# Mutations in a minibinder directed at a WYL domain-containing protein

The target is a WYL domain-containing protein from Lachnospiraceae.

Target sequence: MRTLSIAEQRNSKLHSVAEARKKWEQAKYTQKIIRVKLLCKSSIKAKCEEYLNGEIVEEYEGGEFLYEMNVPENEHFWYGTILAFADQAIVIEPPDLVERICLNCNQTLKQYEEV

Starting binder: SPEDIYEEAVEALRAGMASEMFANFLEIILDLLESGDSSADEIIELVDDFLDENRDFGPAFKRRLRRIFRRYLREDPDELAEIIRRLLEERARQ

Structure prediction before any mutation:
């Protein structure tokens, strides 16, 4: 028995909060959570506290800080926020995310270059 | 002004739809609003639980979303349903 897609689940109209909660919790259970560590410049400290769902775990003289969060691997809001920080944040961990960001930046650069 | 409040709500909900979990959650909220079988307080509790457990959004954005949902669910749930419906339709046309 395959799991119903979101579209198929929508065709089964919900009538109660209890049914809605059950459906939401089932979808949430499938998320893979990863730990992300960033080295951030002081300029984005307020933005990290506003837009990201983690904690400053260490602060250095000069204002740089380490920021840690546990995020759903394939979600987009946290990832888009990191990309918007540009060179003001460097992903330290995990290695797979570092590779993903590098690939994204290379592909973006190629869009602006002549071949 | 009421127009400013509306535009702020639309902008925040649209921004949150970058999250797939939030977009799916809005579909669930819309179903509840259209059925009419759930009280505002029951839906507010569900929203609070979703945001408490959400790991994609930051705390300030979550506070903004809580304020929007509570205001509309208590004062004008029909307008919230219309906003969500239109945003979901926009998303489907892409």
């Amino acid at each position: 028995m395959r799991t119903l897609s979101i579209a198929e689940q929508r065709n089964s109209k919900l009538h109660s909060v209890a049914e809605a909660r059950k459906k939401w919790e089932q979808a949430k259970y499938t998320q893979k959570i990863i730990r992300v560590k960033l080295l951030c410049k002081s300029s984005i400290k307020a933005k990290c506290e506003e837009y990201l769902n983690g904690e400053i775990v260490e602060e250095y003289e000069g204002g740089e800080f380490l920021y840690e969060m546990n995020v759903p691997e394939n979600e987009h809001f946290w990832y888009g926020t990191i990309l918007a920080f540009a060179d003001q944040a460097i992903v330290i961990e995990p290695p797979d995310l570092v590779e993903r960001i590098c690939l994204n930046c290379n592909q973006t650069l190629k869009q602006y270059e002549e071949v | 002004s009421p127009e400013d409040i509306y535009e702020e709500a639309v902008e925040a909900l649209r921004a949150g739809m970058a999250s797939e979990m939030f977009a799916n959650f809005l579909e669930i909220i819309l179903d509840l609003l259209e059925s009419g079988d759930s009280s505002a307080d029951e839906i507010i509790e569900l929203v609070d639980d979703f945001l408490d457990e959400n790991r994609d959004f930051g705390p300030a954005f979550k506070r903004r979303l809580r304020r929007i949902f509570r205001r509309y669910l208590r004062e004008d749930p029909d307008e919230l349903a219309e906003i969500i419906r239109r945003l979901l339709e926009e998303r489907a046309r892409q």

All structures and binding outcomes described here are computational predictions, and none has been measured.

## Round 1. Ala18Met

Ala18, in the binder's first helix, lies at the fringe of target Glu75 and His76. With Ala18Met the modelled interaction gets stronger, and this design becomes the template for further mutations. The longer methionine only grazes the same residues, so the contacts do not explain the gain.

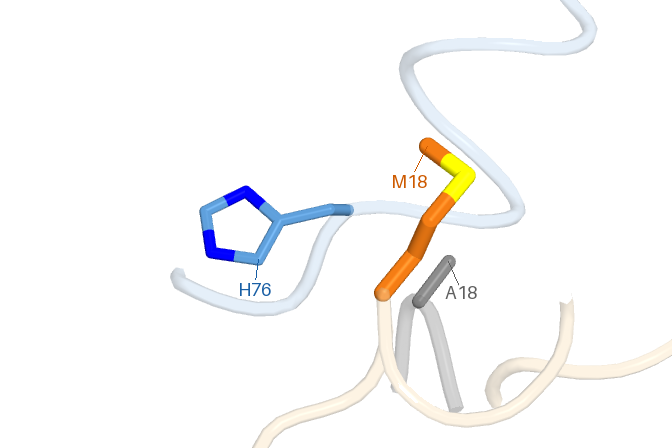
Ala18Met near target His76, with the old side chain in gray, the new one in orange and target residues in blue. Dashes in these pictures mark polar contacts in a single prediction; the text follows the consensus of the predictions, so the two can differ.

## Round 2. Leu46Asp

Leu46, in the binder's third helix, rests against target Val17, Arg21 and Trp24. Leu46Asp is predicted to destabilize the complex and is dropped. Aspartate forms a salt bridge with Arg21 but gives up the leucine's packing, which suggests that nonpolar coverage matters more here than charge pairing.

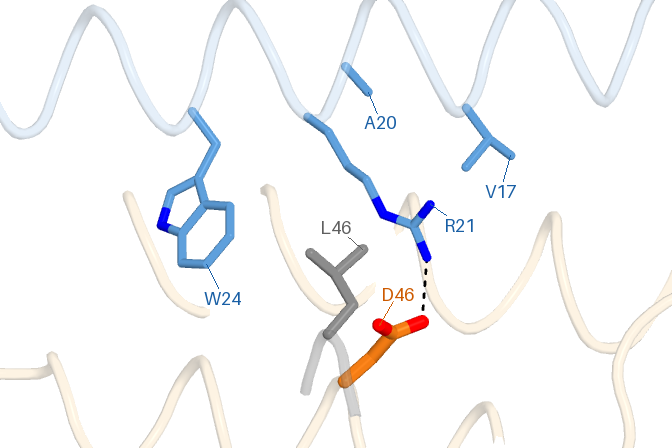
Leu46Asp with target Val17, Ala20, Arg21 and Trp24.

## Round 3. Ser38Ala/Gly58Lys

Both mutations fall in binder loops: Ser38 skims target His15, Ser16 and Val17, while Gly58 makes a backbone hydrogen bond with target Tyr51. The modelled interaction is essentially unchanged, and the template stays. Lys58 lies against Tyr51 without that bond, and Ala38 remains peripheral. Gains elsewhere, including a salt bridge from binder Asp31 to target Lys23, may offset the contacts lost by binder Ala60 and Phe61.

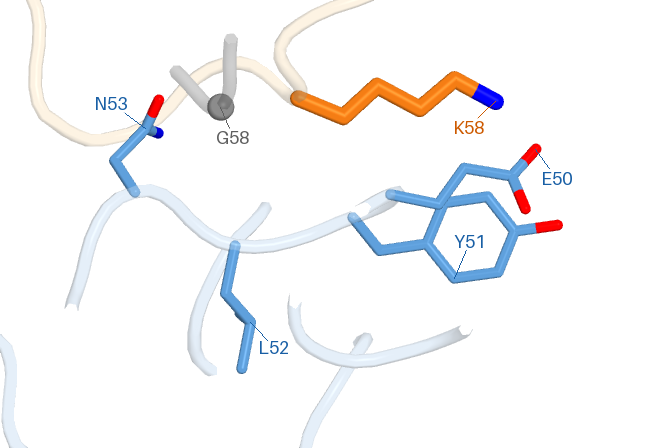
Gly58Lys with target Glu50, Tyr51, Leu52 and Asn53.

## Round 4. Asp56Leu

Binder loop residue Asp56 hydrogen-bonds to the backbone of target Phe77 and Trp78, and sits against Phe77 and the like-charged Glu75. The modelled interaction gets much weaker with Asp56Leu, which is discarded. Leucine touches target Pro72 and Glu75 but has no side-chain hydrogen-bond acceptor. Anchoring to the target backbone appears to be worth far more than relief from the nearby negative charge.

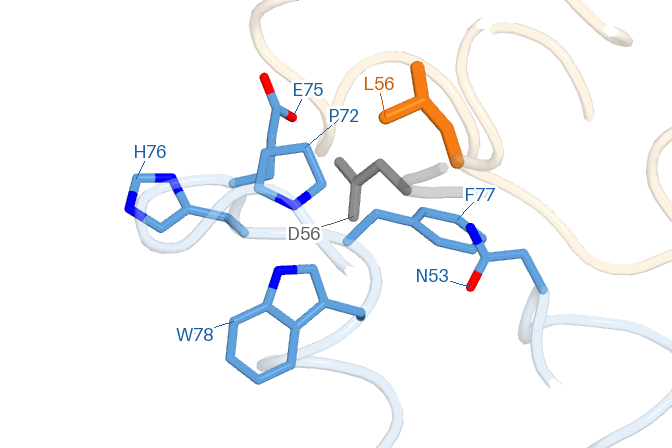
Asp56Leu with target Pro72, Glu75, Phe77 and Trp78.

## Round 5. Ser19Arg/Glu53Trp

Ser19, in a binder loop, hydrogen-bonds to target Glu75, while Glu53 in the third helix contacts target Trp24 and forms a salt bridge with Lys28. Together the mutations are predicted to destabilize the complex severely, and neither is kept.

Arg19 shifts to target His76 and Phe77, and Trp53 lies against target Trp24, Lys28 and Gln31. The original hydrogen bond and salt bridge disappear, as do the backbone hydrogen bonds from binder Glu20 and Met21 to Glu75. Added bulk seems a poor substitute for these polar links, although the two mutations' effects cannot be separated.

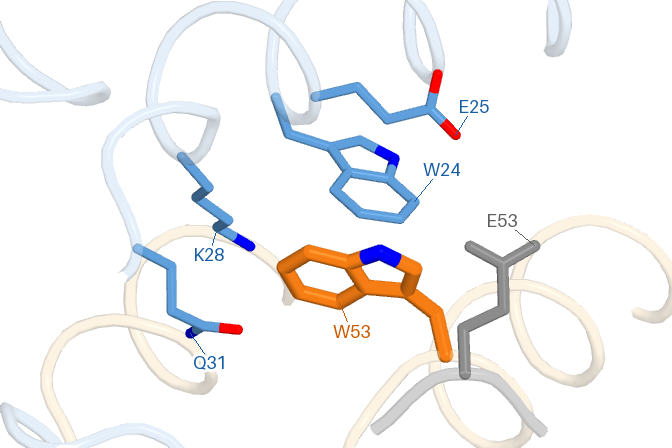
Glu53Trp with target Trp24, Glu25, Lys28 and Gln31.

## Round 6. Ile28Leu

From the binder's second helix, Ile28 contacts target Leu14, Ala20, Lys23 and Trp24. Ile28Leu is predicted to stabilize the complex and joins Met18 in the template. Its partners are the same, so the contacts offer no clear explanation. Leucine may fit this surface better, or it may help through its greater helix propensity.

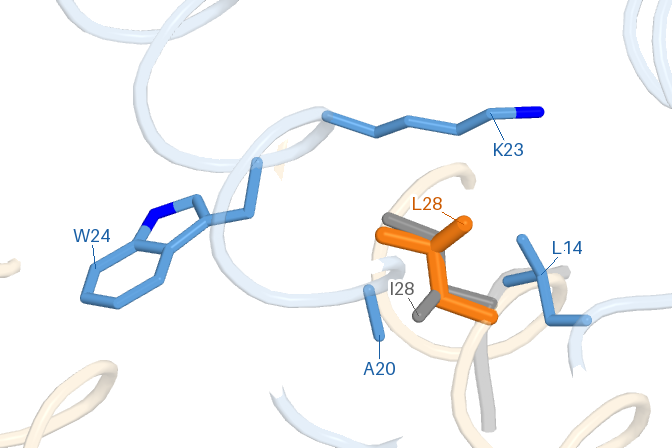
Ile28Leu with target Leu14, Ala20, Lys23 and Trp24.

## Round 7. Arg55Glu

Arg55, in the loop after the binder's third helix, leans on target Asn70. Reversing its charge weakens the modelled interaction, so arginine stays. Glu55 gains a salt bridge with target Lys28 and a backbone hydrogen bond to target Asn53, but it leaves Asn70. Binder Asn54 loses its own bond to Asn53, and binder Pro59 and Ala60 lose contacts with target Glu50. Disturbing this stretch may cost more than the new links return.

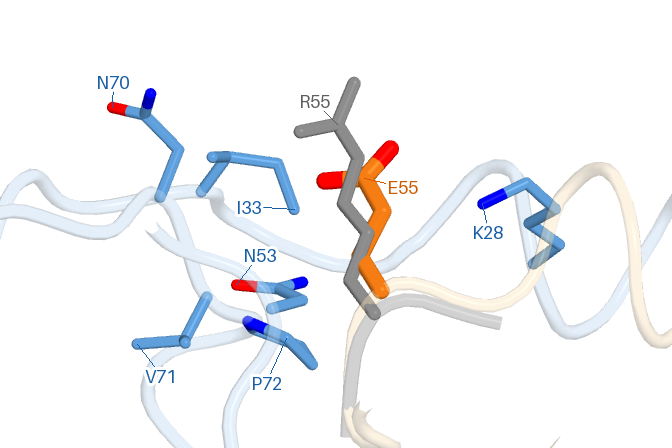
Arg55Glu with target Lys28, Asn53 and Asn70.

## Round 8. Leu32Phe

Leu32, in the binder's second helix, nestles against target Ser16, Val17 and Ala20. With Leu32Phe the modelled interaction becomes far weaker, and the template is unchanged. Phenylalanine retains only Val17, and binder Leu28 loses target Trp24. The ring is probably too bulky for this site and displaces the helix.

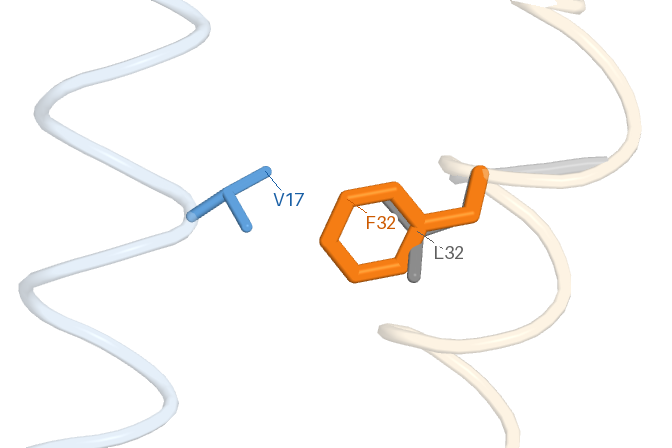
Leu32Phe with target Val17, the old binder superimposed on the new pose.

## Round 9. Phe50Leu

Phe50, in the binder's third helix, packs against target Trp24. Phe50Leu is predicted to destabilize the complex greatly and is set aside. Leucine still reaches Trp24, but binder Leu46 and Asp49 no longer do, and binder Leu32 loses target Ala20. The aromatic ring likely both complements the tryptophan and supports the packing around it.

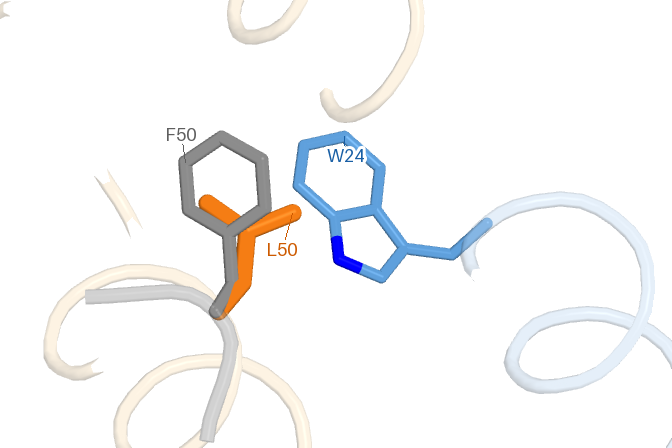
Phe50Leu with target Trp24.

## Round 10. Leu28Met/Asp31His

In the binder's second helix, Leu28 contacts target Leu14, Ala20, Lys23 and Trp24, and Asp31 touches Leu14. The pair of mutations makes the modelled interaction weaker and is not adopted. Both new residues keep the same partners, but binder Leu32 loses Ala20. A subtle change in fit is plausible, though it cannot be assigned to either mutation.

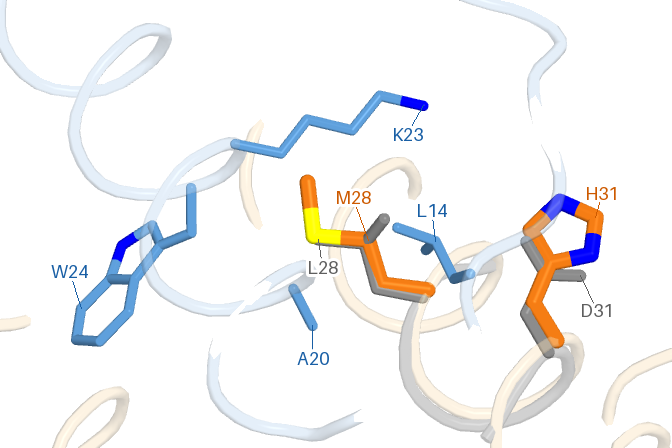
Leu28Met/Asp31His with target Leu14, Ala20, Lys23 and Trp24.

## Round 11. Phe57Ser

Binder loop residue Phe57 lies against target Phe77. The complex is predicted to be destabilized by Phe57Ser, so phenylalanine remains. Serine still touches Phe77 but offers little nonpolar surface to its ring, a likely source of the loss. Binder Pro59, Ala60 and Arg63 also lose contacts with target Glu50.

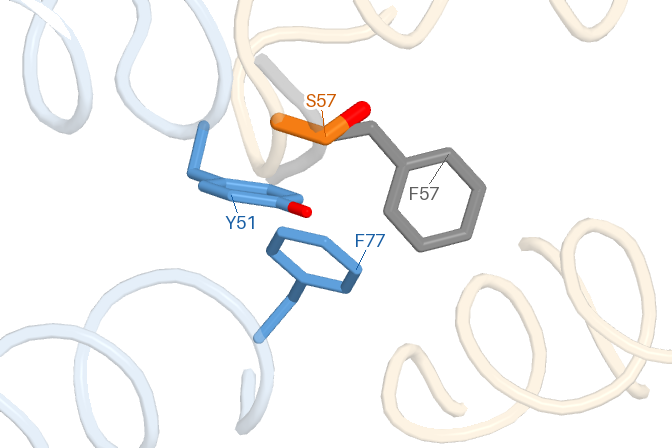
Phe57Ser with target Tyr51 and Phe77.

## Round 12. Arg55His

This round returns to binder Arg55, which contacts target Asn70. The modelled interaction gets weaker with Arg55His, and the template stands. Histidine touches target Ile33 instead, while binder Pro59 and Arg63 lose target Glu50, which now pairs with binder Arg64. Both replacements at position 55 leave Asn70 and rearrange the contacts at Glu50, suggesting that the long arginine helps position this region.

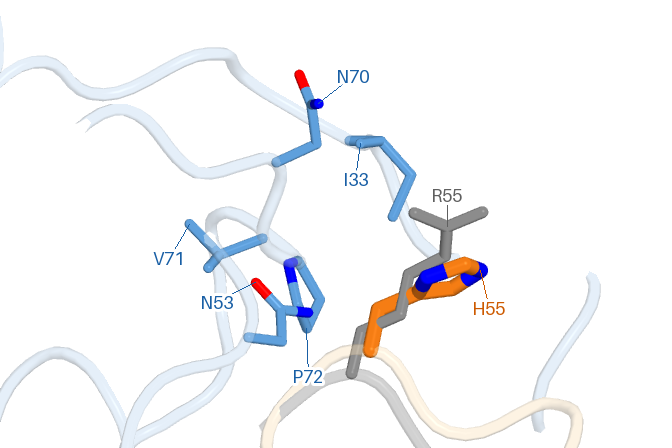
Arg55His with target Ile33, Asn53 and Asn70.

## Round 13. Asp49Tyr/Pro59Asp

Asp49, in the binder's third helix, forms a salt bridge with target Arg21 and touches Trp24, while Pro59 in the fourth helix rests on target Glu50. The combination is predicted to destabilize the complex and is not carried forward.

Tyr49 spreads over target Arg21, Trp24 and Glu25 and hydrogen-bonds to Glu25, but the salt bridge is gone and binder Leu46 loses Trp24. Asp59 scarcely reaches target Glu50 and Leu52, and it brings negative charge near a glutamate. Either mutation could be responsible.

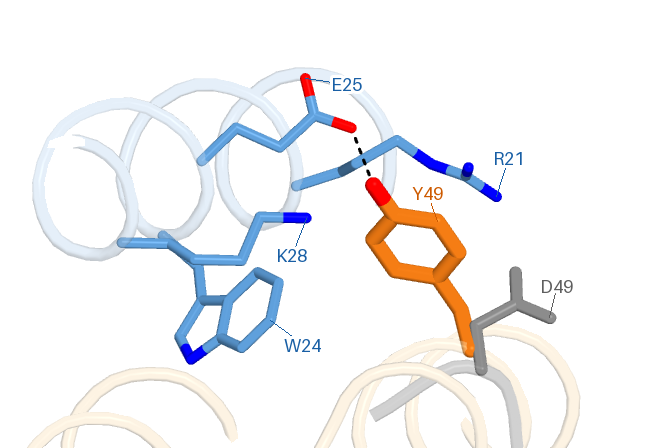
Asp49Tyr with target Arg21, Trp24, Glu25 and Lys28.

## Round 14. Glu20Leu/Asp56Glu

Glu20, in the binder's second helix, hydrogen-bonds through its backbone to target Glu75, and binder Asp56 engages the backbone of target Phe77 and Trp78. The modelled interaction holds about steady, so the template is retained.

Leu20 keeps the backbone bond and adds contact with target His76, although binder Ser19 loses its bond to Glu75. Glu56 preserves the hydrogen bonds to Phe77 and Trp78. Set beside Asp56Leu, this suggests that the carboxylate matters more than the exact length of the side chain.

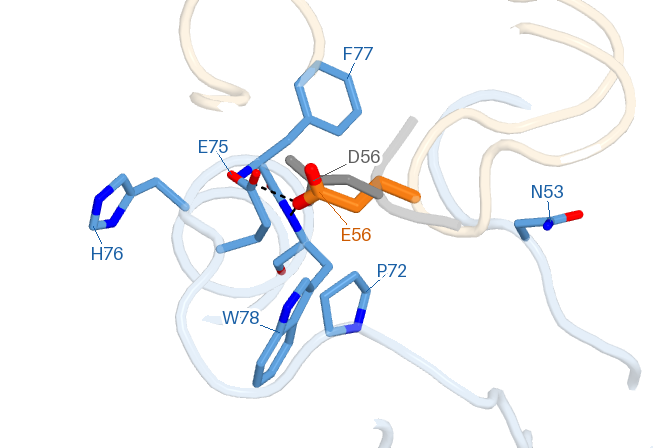
Asp56Glu with target Pro72, Glu75, Phe77 and Trp78.

## Round 15. Glu45Asp

Glu45, in the binder's third helix, makes only glancing contact with target Arg21. Glu45Asp is predicted to leave the stability of the complex about the same and is not taken up. Aspartate keeps the charge and is just as marginal to the interface, which probably accounts for the tolerance.

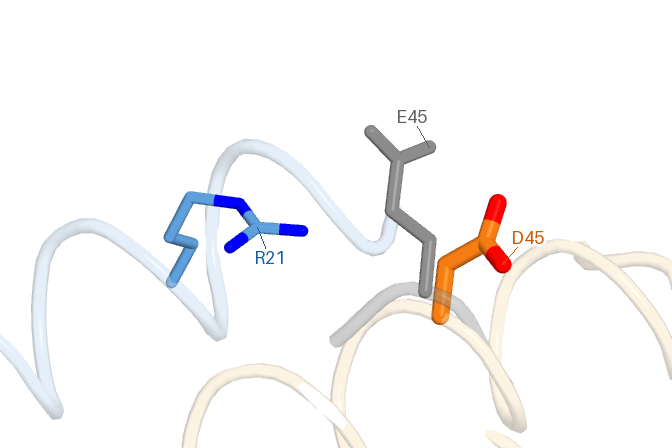
Glu45Asp with target Arg21.

## Round 16. Asn24Phe/Ser35Ala

In the binder's second helix, Asn24 has no persistent target contact, and Ser35 brushes target Leu14 and His15. With both mutations the modelled interaction gets stronger, and the pair enters the template. Phe24 now lies against target Lys23 and Ala27, plausibly extending the nonpolar interface. Ala35 stays peripheral but may favor the helix. Neither is tested alone, so the gain belongs to the pair.

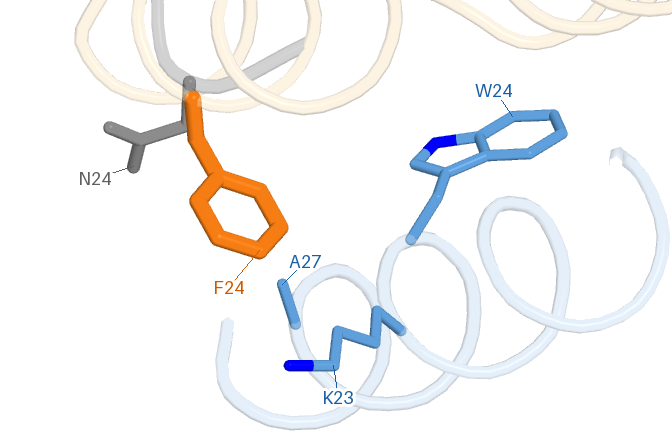
Asn24Phe with target Lys23, Trp24 and Ala27.

## Round 17. Phe24Arg/Leu46Glu

Binder Phe24 covers target Lys23 and Ala27, and binder Leu46 contacts target Val17, Arg21 and Trp24. Placing charges at both positions is predicted to destabilize the complex, so the template is kept.

Arg24 moves to target Trp24, Glu46 forms a salt bridge with Arg21, and binder Leu28 loses target Leu14 and Lys23. The result echoes Leu46Asp, where a salt bridge likewise seems not to repay lost packing, though removing Phe24 may also contribute.

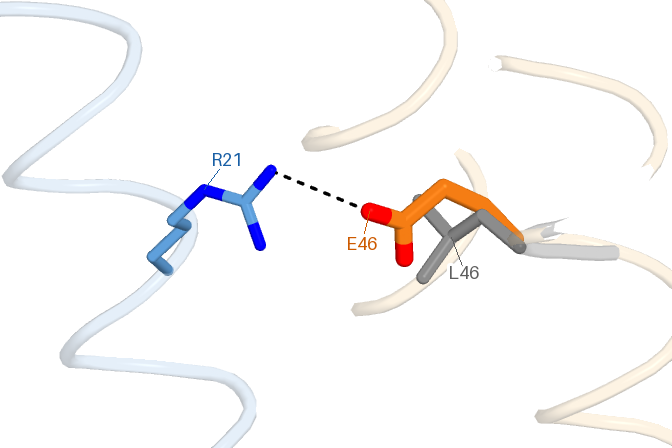
Leu46Glu with target Arg21, the old binder superimposed on the new pose.

## Round 18. Asp37Gly

Asp37, in a binder loop, lies just within reach of target His15. Asp37Gly leaves the modelled interaction much as it is and is not retained. Glycine makes no lasting target contact, consistent with this position contributing little.

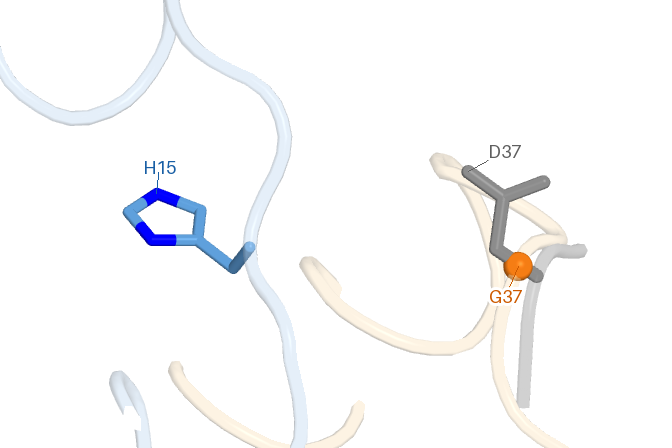
Asp37Gly with target His15.

## Final design and the target's preferences

The best design is that of round 16, carrying Ala18Met/Asn24Phe/Ile28Leu/Ser35Ala. Its modelled interaction is much stronger than that of the starting binder, and its interface is predicted with confidence.

Final binder: SPEDIYEEAVEALRAGMMSEMFAFFLELILDLLEAGDSSADEIIELVDDFLDENRDFGPAFKRRLRRIFRRYLREDPDELAEIIRRLLEERARQ

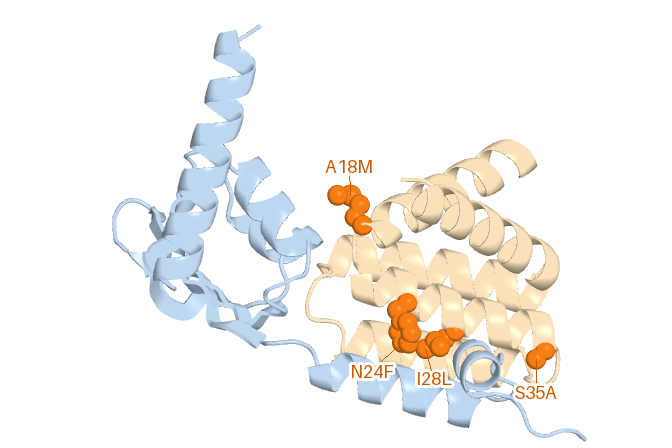
The final complex, with the target in pale blue, the binder in pale orange and side chains that differ from the start as orange spheres.

The predictions favor well-fitted nonpolar side chains along the target surface from Leu14 to Ala27. On the binder, this means leucine at positions 28, 32 and 46, and the aromatic Phe50 against target Trp24. Binder Phe24, favored together with Ala35, extends this patch. The salt bridges from binder Asp49 to target Arg21 and from binder Glu53 to target Lys28 appear worth keeping, though each is altered only alongside another mutation.

Around target Glu75 to Trp78, the predictions favor a carboxylate at binder position 56 to hydrogen-bond with the backbone, with Phe57 against target Phe77 and Arg55 reaching target Asn70. Binder Met18, which touches Phe77 in the final model, is preferred to alanine, and binder residues 19 to 21 hydrogen-bond to Glu75.

The changes to avoid, on these predictions, are a bulky ring at binder position 32, an acid at 46, loss of the aromatic rings at 50 or 57, and a nonpolar residue at 56. Peripheral positions such as 37 and 45 tolerate the mutations tried but gain nothing from them. A new salt bridge is not predicted to help when it comes at the expense of established packing.